Binding a surface where nonpolar side chains lie among charged and polar ones poses a chemical problem: burying hydrocarbon is favorable, but any polar group stripped of water along the way needs a new partner. The surface in this case belonged to phosphoglycerate dehydrogenase from Bifidobacterium moukalabense, possibly a single domain of the enzyme, and the binder was a 112-residue nanobody. All structures and effects on binding described here came from computation, not from measurement.

Target sequence: MNNVLSIAWKLEWLQVHGYVREINGEQTLSTKALSLISKVPVVRLRLAVAKGMLEEGNTFHIPEDMLRDMRRGIKELQAKYNTTSMIEILYAEATK

Starting nanobody: EVQLVESGGGLVQAGGSLRLSCVASGIDINRWFLAWYRQPPGNERDWVATILLGIKFYADSVKGRFTVSRDNAKNTLYLQMNSLEPEDTATYYCWDFSNDIWGQGTLVTVSS

Predicted complex (target, then binder):
């Protein structure tokens, strides 16, 4: 893997491939992308959307246990890739 | 070097509204991974809200009353607080999740 790719290039790649999209004038993550960076299974996220606990777009009201699991998964991936950059982590997970 | 500066705190009557600002300085497209925490007097910091690249999460205690938003041109994260209650009295901090950096805080006091 070529490690010289910029953050801006990786973000554009993520946008082209549907991991990051514009909703209501703001960039946001797809449920698949959120699953990749949080290690929360996509089926849990999609169920929450169906129950109205997550909205497609910018605003979420989620259970504390799901939020705790998301934060734990993010921390684990930050350690795995030795970086705090969420764009780098998402790109790495999406392209592995 | 990312720095975070909170502002907008003050004294407000119960039922009132207040908007906090967190201004980020530095060059980093990751600044959209921010959180609000609050520390009530004599207590530990409690999580309030998180923004993760456009996705927003809230603690149950503030759900429906508080809203995060951002202004990318100003590198600013906002916390709109409505229907304030005395239990919301705290020093409010923003936290850069990506760089593990805290602001110095802004005091919110809600009187009955």
């Amino acid at each position: 893997m070529n490690n010289v790719l910029s953050i801006a290039w990786k973000l554009e790649w993520l946008q082209v491939h549907g991991y990051v999209r514009e909703i209501n004038g703001e960039q946001t993550l797809s449920t698949k992308a959120l699953s990749l960076i949080s290690k929360v299974p996509v089926v849990r996220l999609r169920l929450a959307v169906a129950k109205g606990m997550l909205e497609e777009g910018n605003t979420f009201h989620i259970p504390e246990d799901m939020l705790r699991d998301m934060r734990r998964g993010i921390k684990e991936l930050q350690a795995k890739y030795n970086t705090t950059s969420m764009i780098e982590i998402l790109y790495a997970e999406a392209t592995k | 070097e990312v720095q975070l500066v909170e502002s907008g705190g003050g004294l407000v009557q119960a039922g009132g509204s207040l908007r906090l600002s967190c201004v980020a300085s530095g060059i980093d497209i990751n600044r959209w991974f921010l959180a609000w925490y609050r520390q009530p007097p004599g207590n530990e910091r409690d999580w309030v809200a998180t923004i993760l690249l456009g996705i927003k999460f809230y603690a149950d205690s503030v759900k429906g009353r508080f809203t995060v938003s951002r202004d990318n041109a100003k590198n600013t994260l906002y916390l709109q607080m409505n229907s304030l209650e005395p239990e919301d009295t705290a020093t409010y901090y923003c936290w850069d999740f990506s760089n593990d950096i805290w602001g110095q805080g802004t005091l919110v006091t809600v009187s009955s």

Residues are numbered sequentially along each chain, not by an antibody scheme. The starting design, which had no reliably modelled position on the target, served as the first lead.

In round 1, the double mutation G54L/F97L was expected to weaken the complex. It put a bulky side chain on a flexible glycine in the binder's CDR2 loop and removed an aromatic ring from CDR3. Neither version docked convincingly, so contacts could not explain the result, and the starting design was retained.

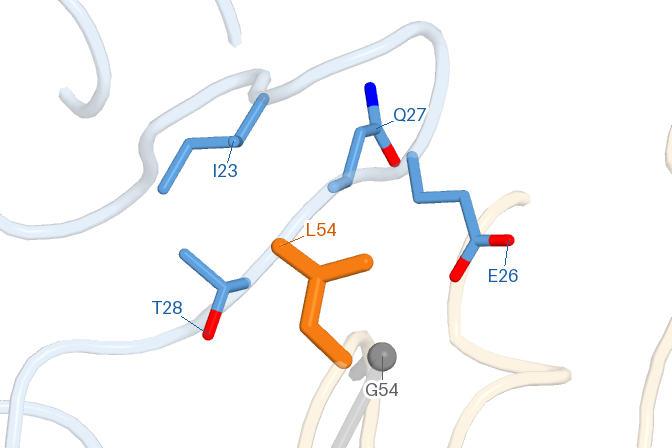
G54L near target I23, E26, Q27 and T28, with the old binder laid onto the new pose, the old side chain in gray, the new in orange and target residues in blue. In every panel, a dashed line is a polar contact in that particular model; some don't hold up in repeat predictions, and the text doesn't count them.

Consider round 2 and L53H, which worsened predicted binding. A nonpolar CDR2 side chain became a polar ring, but again there was no dependable structure to interpret. The mutation was dropped.

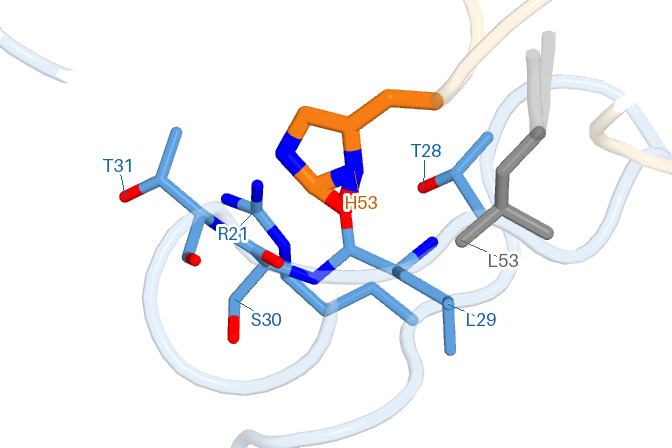
L53H near target R21, T28, L29, S30 and T31, with the old binder laid onto the new pose.

In round 3, L53F was predicted to improve binding. A credible complex emerged, with the new ring resting against target L29 and I87. Phenylalanine offers a broader nonpolar face than leucine without the polar nitrogens of histidine, which plausibly suited these two aliphatic neighbors. This variant became the current lead.

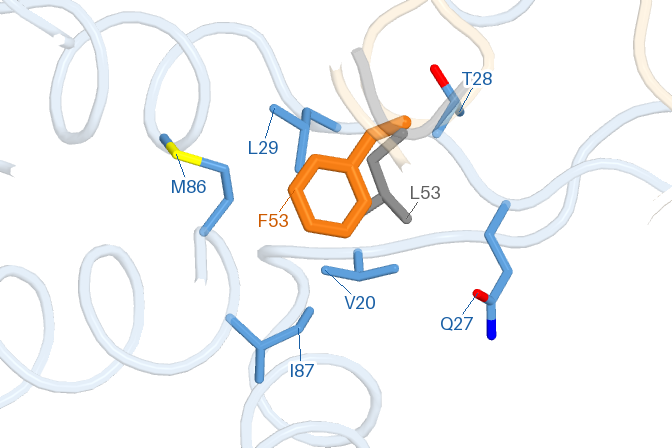
L53F with target V20, Q27, T28, L29, M86 and I87.

Round 4 set K56R against the current lead, and the predicted advantage went to the variant. The CDR2 lysine had formed a salt bridge with target E26 and a backbone hydrogen bond with target F60. Arginine kept the bridge, though not the backbone bond, and the binder's framework residue R70 now paired with E26 as well. Guanidinium groups can engage a carboxylate through several hydrogen bonds, a possible source of the gain. K56R was carried forward.

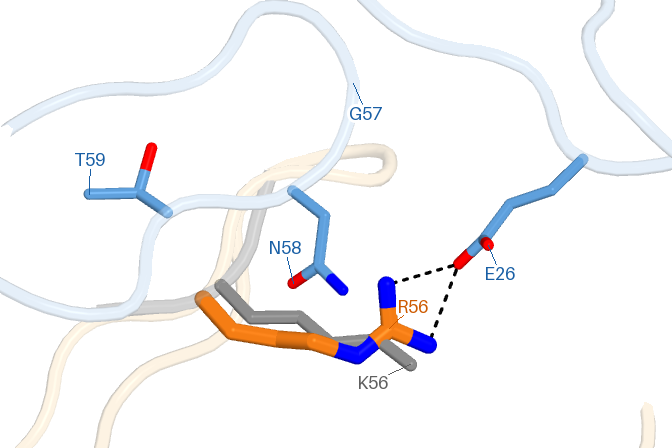
K56R with target E26, G57, N58 and T59.

The computed affinity conferred by F97L in round 5 trailed that of the current lead. The CDR3 phenylalanine had lain along R71, I74 and K75 of a target helix, whereas leucine reached only R71. Binder F57 also lost touch with target M70. A new hydrogen bond and packing between binder D60 and target H61 apparently did not compensate in this setting, and the mutation was set aside.

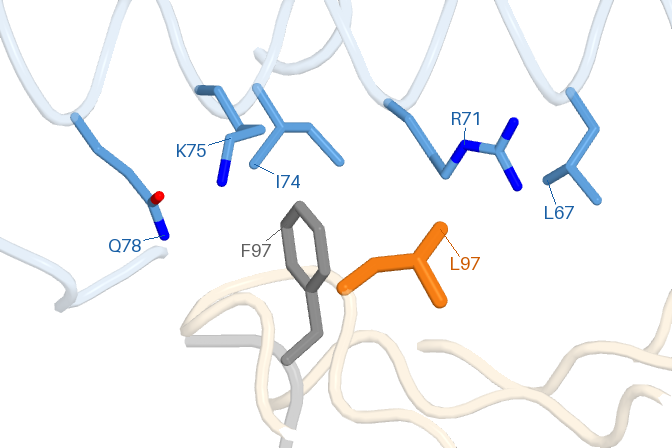
F97L with target L67, R71, I74, K75 and Q78.

Round 6 brought F57L, which badly hurt predicted binding. The CDR2 ring had pressed against target I62 and M70, and with leucine the model no longer settled on a reliable complex. Leucine is also hydrophobic, so the size or flatness of the ring seemed to matter. F57 stayed.

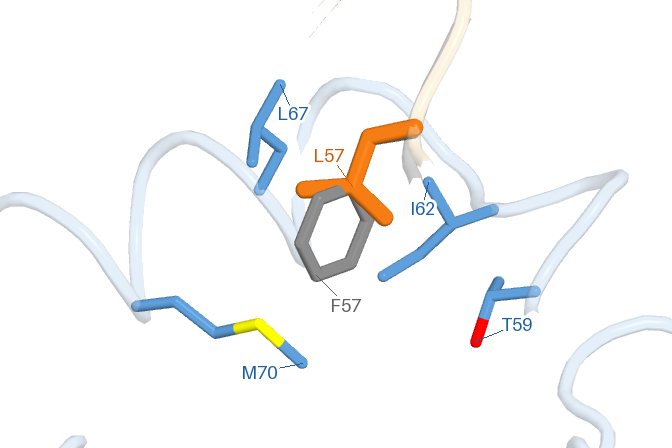
F57L laid onto the earlier design's pose, with target T59, I62, L67 and M70.

In round 7, R56Q was expected to weaken the complex greatly. Glutamine can donate hydrogen bonds but has no charge with which to replace the salt bridge to target E26. The variant lacked a trustworthy binding position and was discarded.

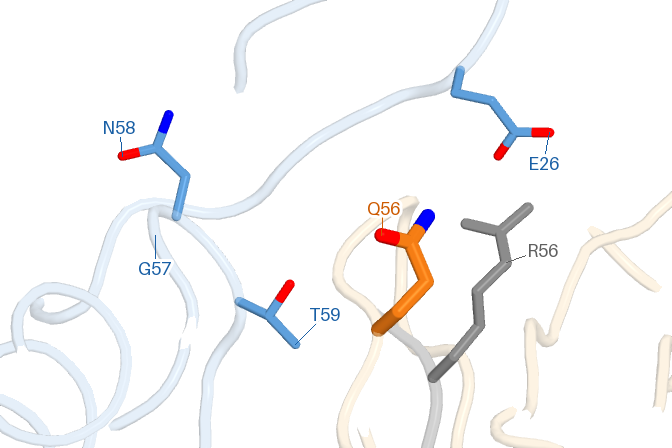
R56Q with target E26, G57, N58 and T59.

Next came R56G in round 8, which sharply worsened modelled binding. Removing the side chain eliminated the same salt bridge and again left the docking uncertain. Lysine and arginine had both supported a complex where two neutral residues had not, suggesting a need for positive charge opposite target E26. Arginine was kept.

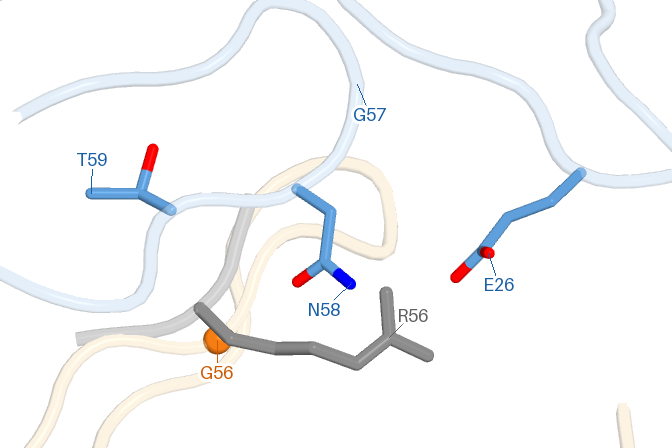
R56G laid onto the earlier design's pose, with target E26, G57, N58 and T59.

In round 9, L52M was predicted to impair binding. The CDR2 leucine had only grazed target L34 and I37, and methionine made similarly faint contact with target L34, M70 and I74. Binder F33 gained packing against target I37 and M86, so the contacts did not account for the decline. The current lead stood.

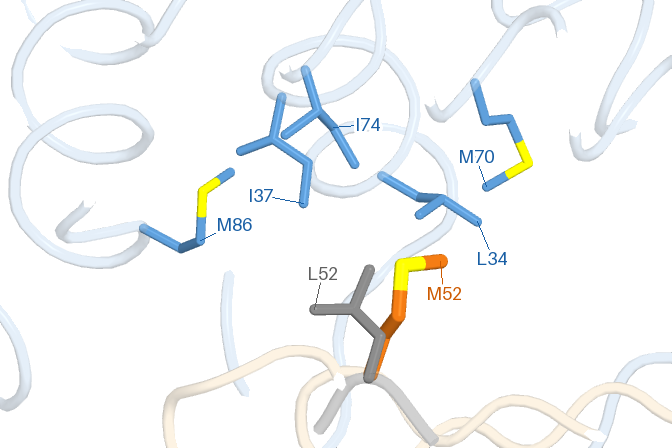
L52M with target L34, I37, M70, I74 and M86.

When F57W met the current lead in round 10, the predicted advantage lay with the lead. Tryptophan kept the contacts with target I62 and M70 and added L34 and L67. Elsewhere, binder F53 gained target T28, while binder R31 lost target I87. The larger ring may have displaced neighboring parts of the interface, a sign that touching more residues need not mean fitting better. It was not adopted.

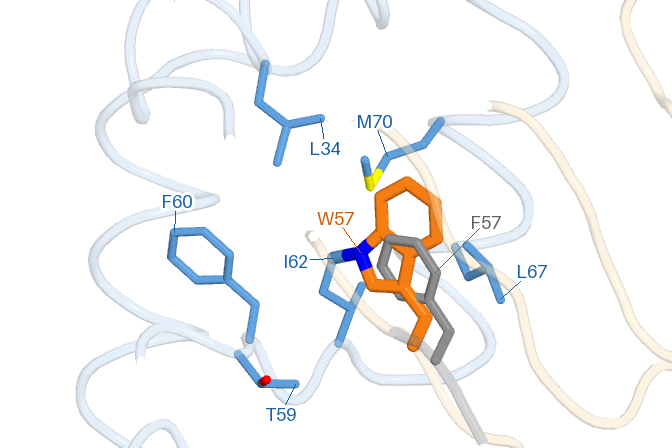
F57W with target L34, T59, F60, I62, L67 and M70.

The modelled affinity conferred by R31N/I55V in round 11 far exceeded that of the current lead. In CDR1, arginine had simply leaned on target I87. Asparagine instead packed against and hydrogen-bonded to target S85 and bonded to the backbone of M86 and I87, a role well suited to a short amide. In CDR2, isoleucine had touched target L29 and L34, while the smaller valine touched L29 and F60 and made a backbone hydrogen bond to T28.

Binder T50, L52 and F53 also gained packing against target L67, I74 and V20, respectively, although binder G54 lost a backbone bond to target Q27. Neither mutation was tested alone, so the credit could not be divided. Both entered the current lead.

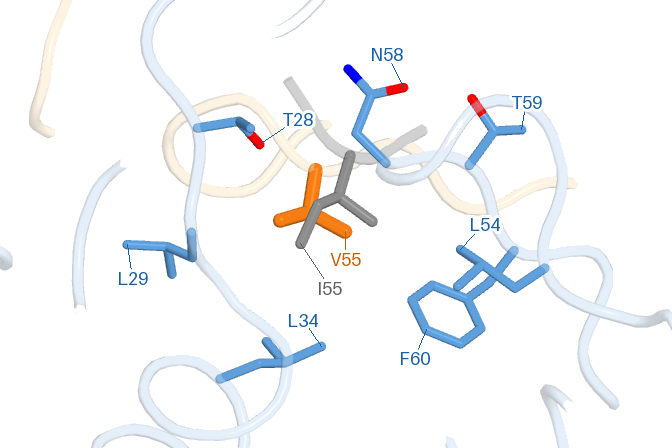
I55V with target T28, L29, L34, L54, N58, T59 and F60.

Round 12 turned to S98Y, which severely hurt computed binding. The CDR3 serine had hydrogen-bonded to target Q78, made a backbone bond to K75 and sat against T84. With tyrosine, no convincing complex remained. Its hydroxyl lies at the far end of a large ring, which probably could not fit this close polar arrangement. Serine was retained.

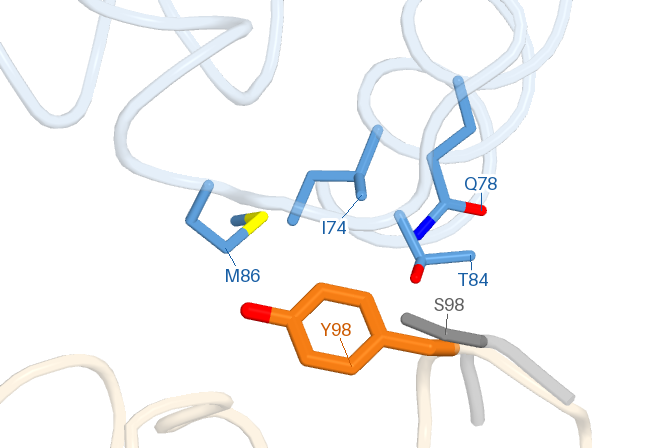
S98Y with target I74, Q78, T84 and M86.

In round 13, G54A/F97L was expected to weaken the complex substantially. The binder's glycine had made backbone hydrogen bonds to target T28 and N58, whereas alanine packed against E26 and T28 and bonded to the backbone of Q27. Leucine at binder position 97 kept target R71 but lost K75. Binder L52 traded target I74 for L29, and binder F53 traded target V20 and T28 for M86. CDR2 thus appeared to have shifted, though this round alone could not say which mutation was responsible. The pair was rejected.

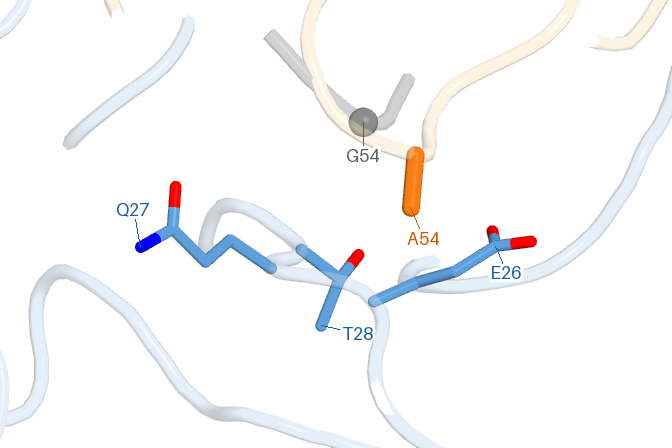
G54A with target E26, Q27 and T28.

Consider L52M in round 14, which worsened predicted binding on this newer background too. Leucine now sat firmly against target I37, I74 and M86, and methionine exchanged I37 for L34. Binder T50 lost target L67, and the backbone bonds from binder G54 to target N58 and from binder V55 to target T28 disappeared. The longer, more flexible chain may have seated the loop less well, and leucine stayed.

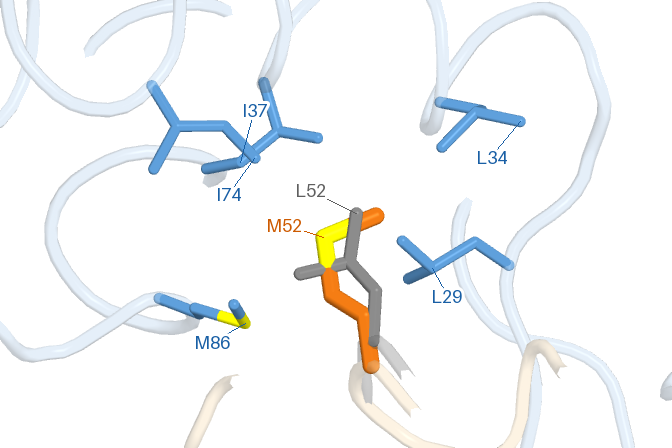
L52M with target L29, L34, I37, I74 and M86.

In round 15, F97L on its own was predicted to improve binding. Leucine gave up target K75 but kept its packing on target R71 and added a backbone hydrogen bond to it. Binder D100 formed a salt bridge with that same arginine, and framework W47 met target I62, although binder V55 lost its bond to target T28. The mutation joined the current lead.

The reversal from round 5 suggested that the value of this side chain depended on the rest of the interface, since R31N/I55V had arrived in between. The result also pointed to G54A as the liability in round 13, perhaps because even a methyl group disturbed the loop's fit against the target strand.

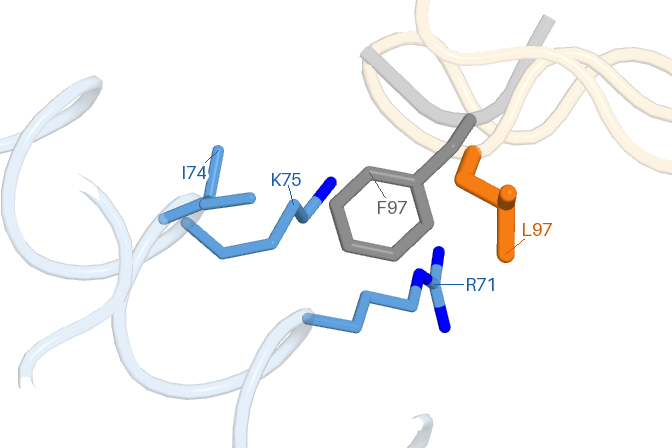
F97L with target R71, I74 and K75.

Round 16 compared L52T with the current lead, and the predicted advantage went heavily to the lead. Leucine had packed against target I74 and M86, while the threonine variant could not be placed with confidence. A shorter, polar side chain presumably covered this nonpolar patch poorly. The mutation was dropped.

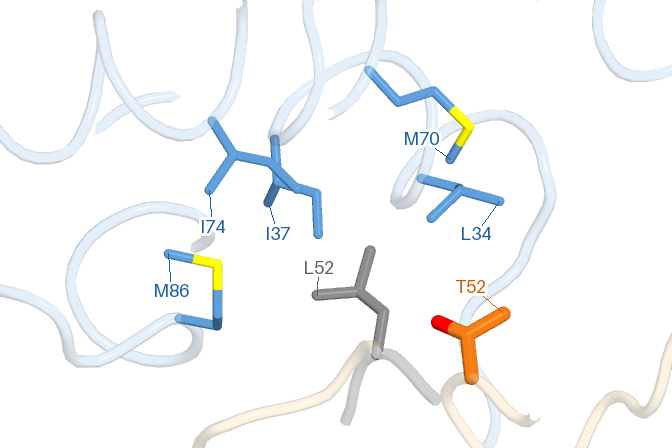
L52T with target L34, I37, M70, I74 and M86.

The computed affinity conferred by F57I in round 17 fell far below that of the current lead. Phenylalanine was by now surrounded by target L34, F60, I62 and M70, and isoleucine yielded no reliable complex. With two aliphatic residues faring very poorly and tryptophan also falling short, the pocket seemed to prefer an aromatic ring of moderate size. F57 remained.

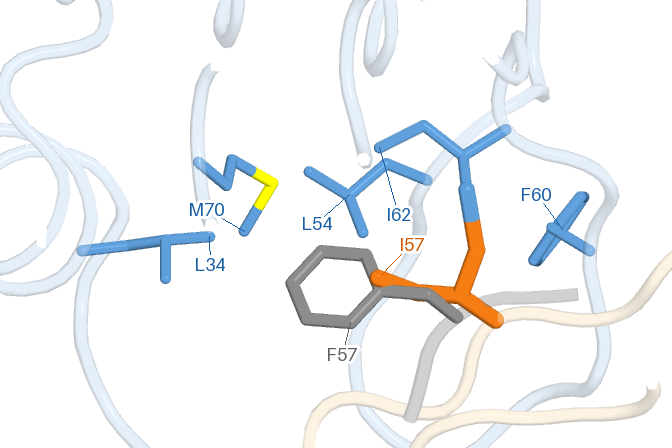
F57I with target L34, L54, F60, I62 and M70.

Round 18 introduced F53Y/L97M, which helped predicted binding. Tyrosine preserved the ring's packing against target Q27, T28 and L29 but lost I87. Methionine kept both the packing and the backbone bond with target R71 and extended to L67, as its longer, unbranched chain might allow. The bond from binder V55 to target T28 also returned. The contributions of the two mutations were not separated, and both were kept.

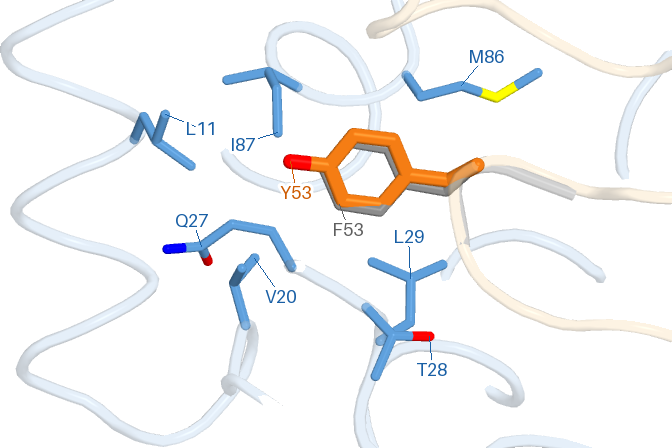
F53Y with target L11, V20, Q27, T28, L29, M86 and I87.

This variant was the best design overall. It differed from the start by R31N/L53Y/I55V/K56R/F97M, had a confidently modelled interface and was predicted to bind far better.

Final nanobody: EVQLVESGGGLVQAGGSLRLSCVASGIDINNWFLAWYRQPPGNERDWVATILYGVRFYADSVKGRFTVSRDNAKNTLYLQMNSLEPEDTATYYCWDMSNDIWGQGTLVTVSS

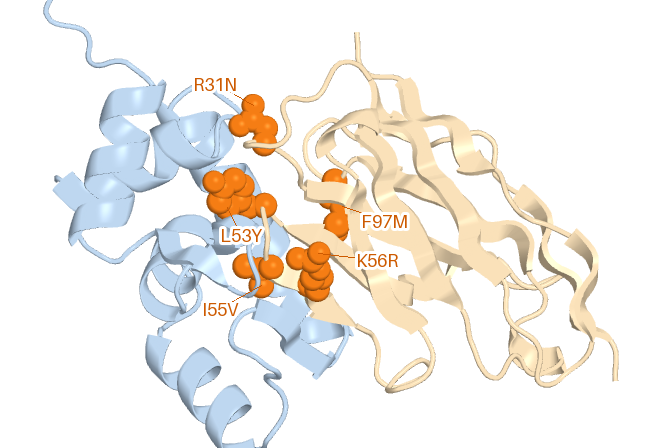
The whole final complex, with the target in pale blue, the binder in pale orange and the side chains that differ from the start as orange spheres.

Taken together, the predictions favored an interface built largely on CDR2. Binder R56 and Y58 paired their backbones with the target strand running from N58 to I62, and R56 joined framework R70 in supplying positive charge to target E26. The preferred nonpolar contacts were a binder phenylalanine at 57 among target L34, F60, I62 and M70, a leucine at 52 against target I74 and M86, and a phenylalanine or tyrosine at 53 beside target L29. Glycine at 54 and valine at 55 accompanied backbone bonds to target T28.

Around that core, the models favored small polar binder residues, with asparagine at 31 by the target's S85 loop and serine at 98 by target Q78. Once the rest was in place, leucine or methionine suited binder position 97 against target R71, with binder D100 offering the opposite charge. The predictions argued against a neutral residue at 56, an aliphatic or oversized one at 57, methionine or threonine at 52, histidine at 53, and added bulk at 54 or 98.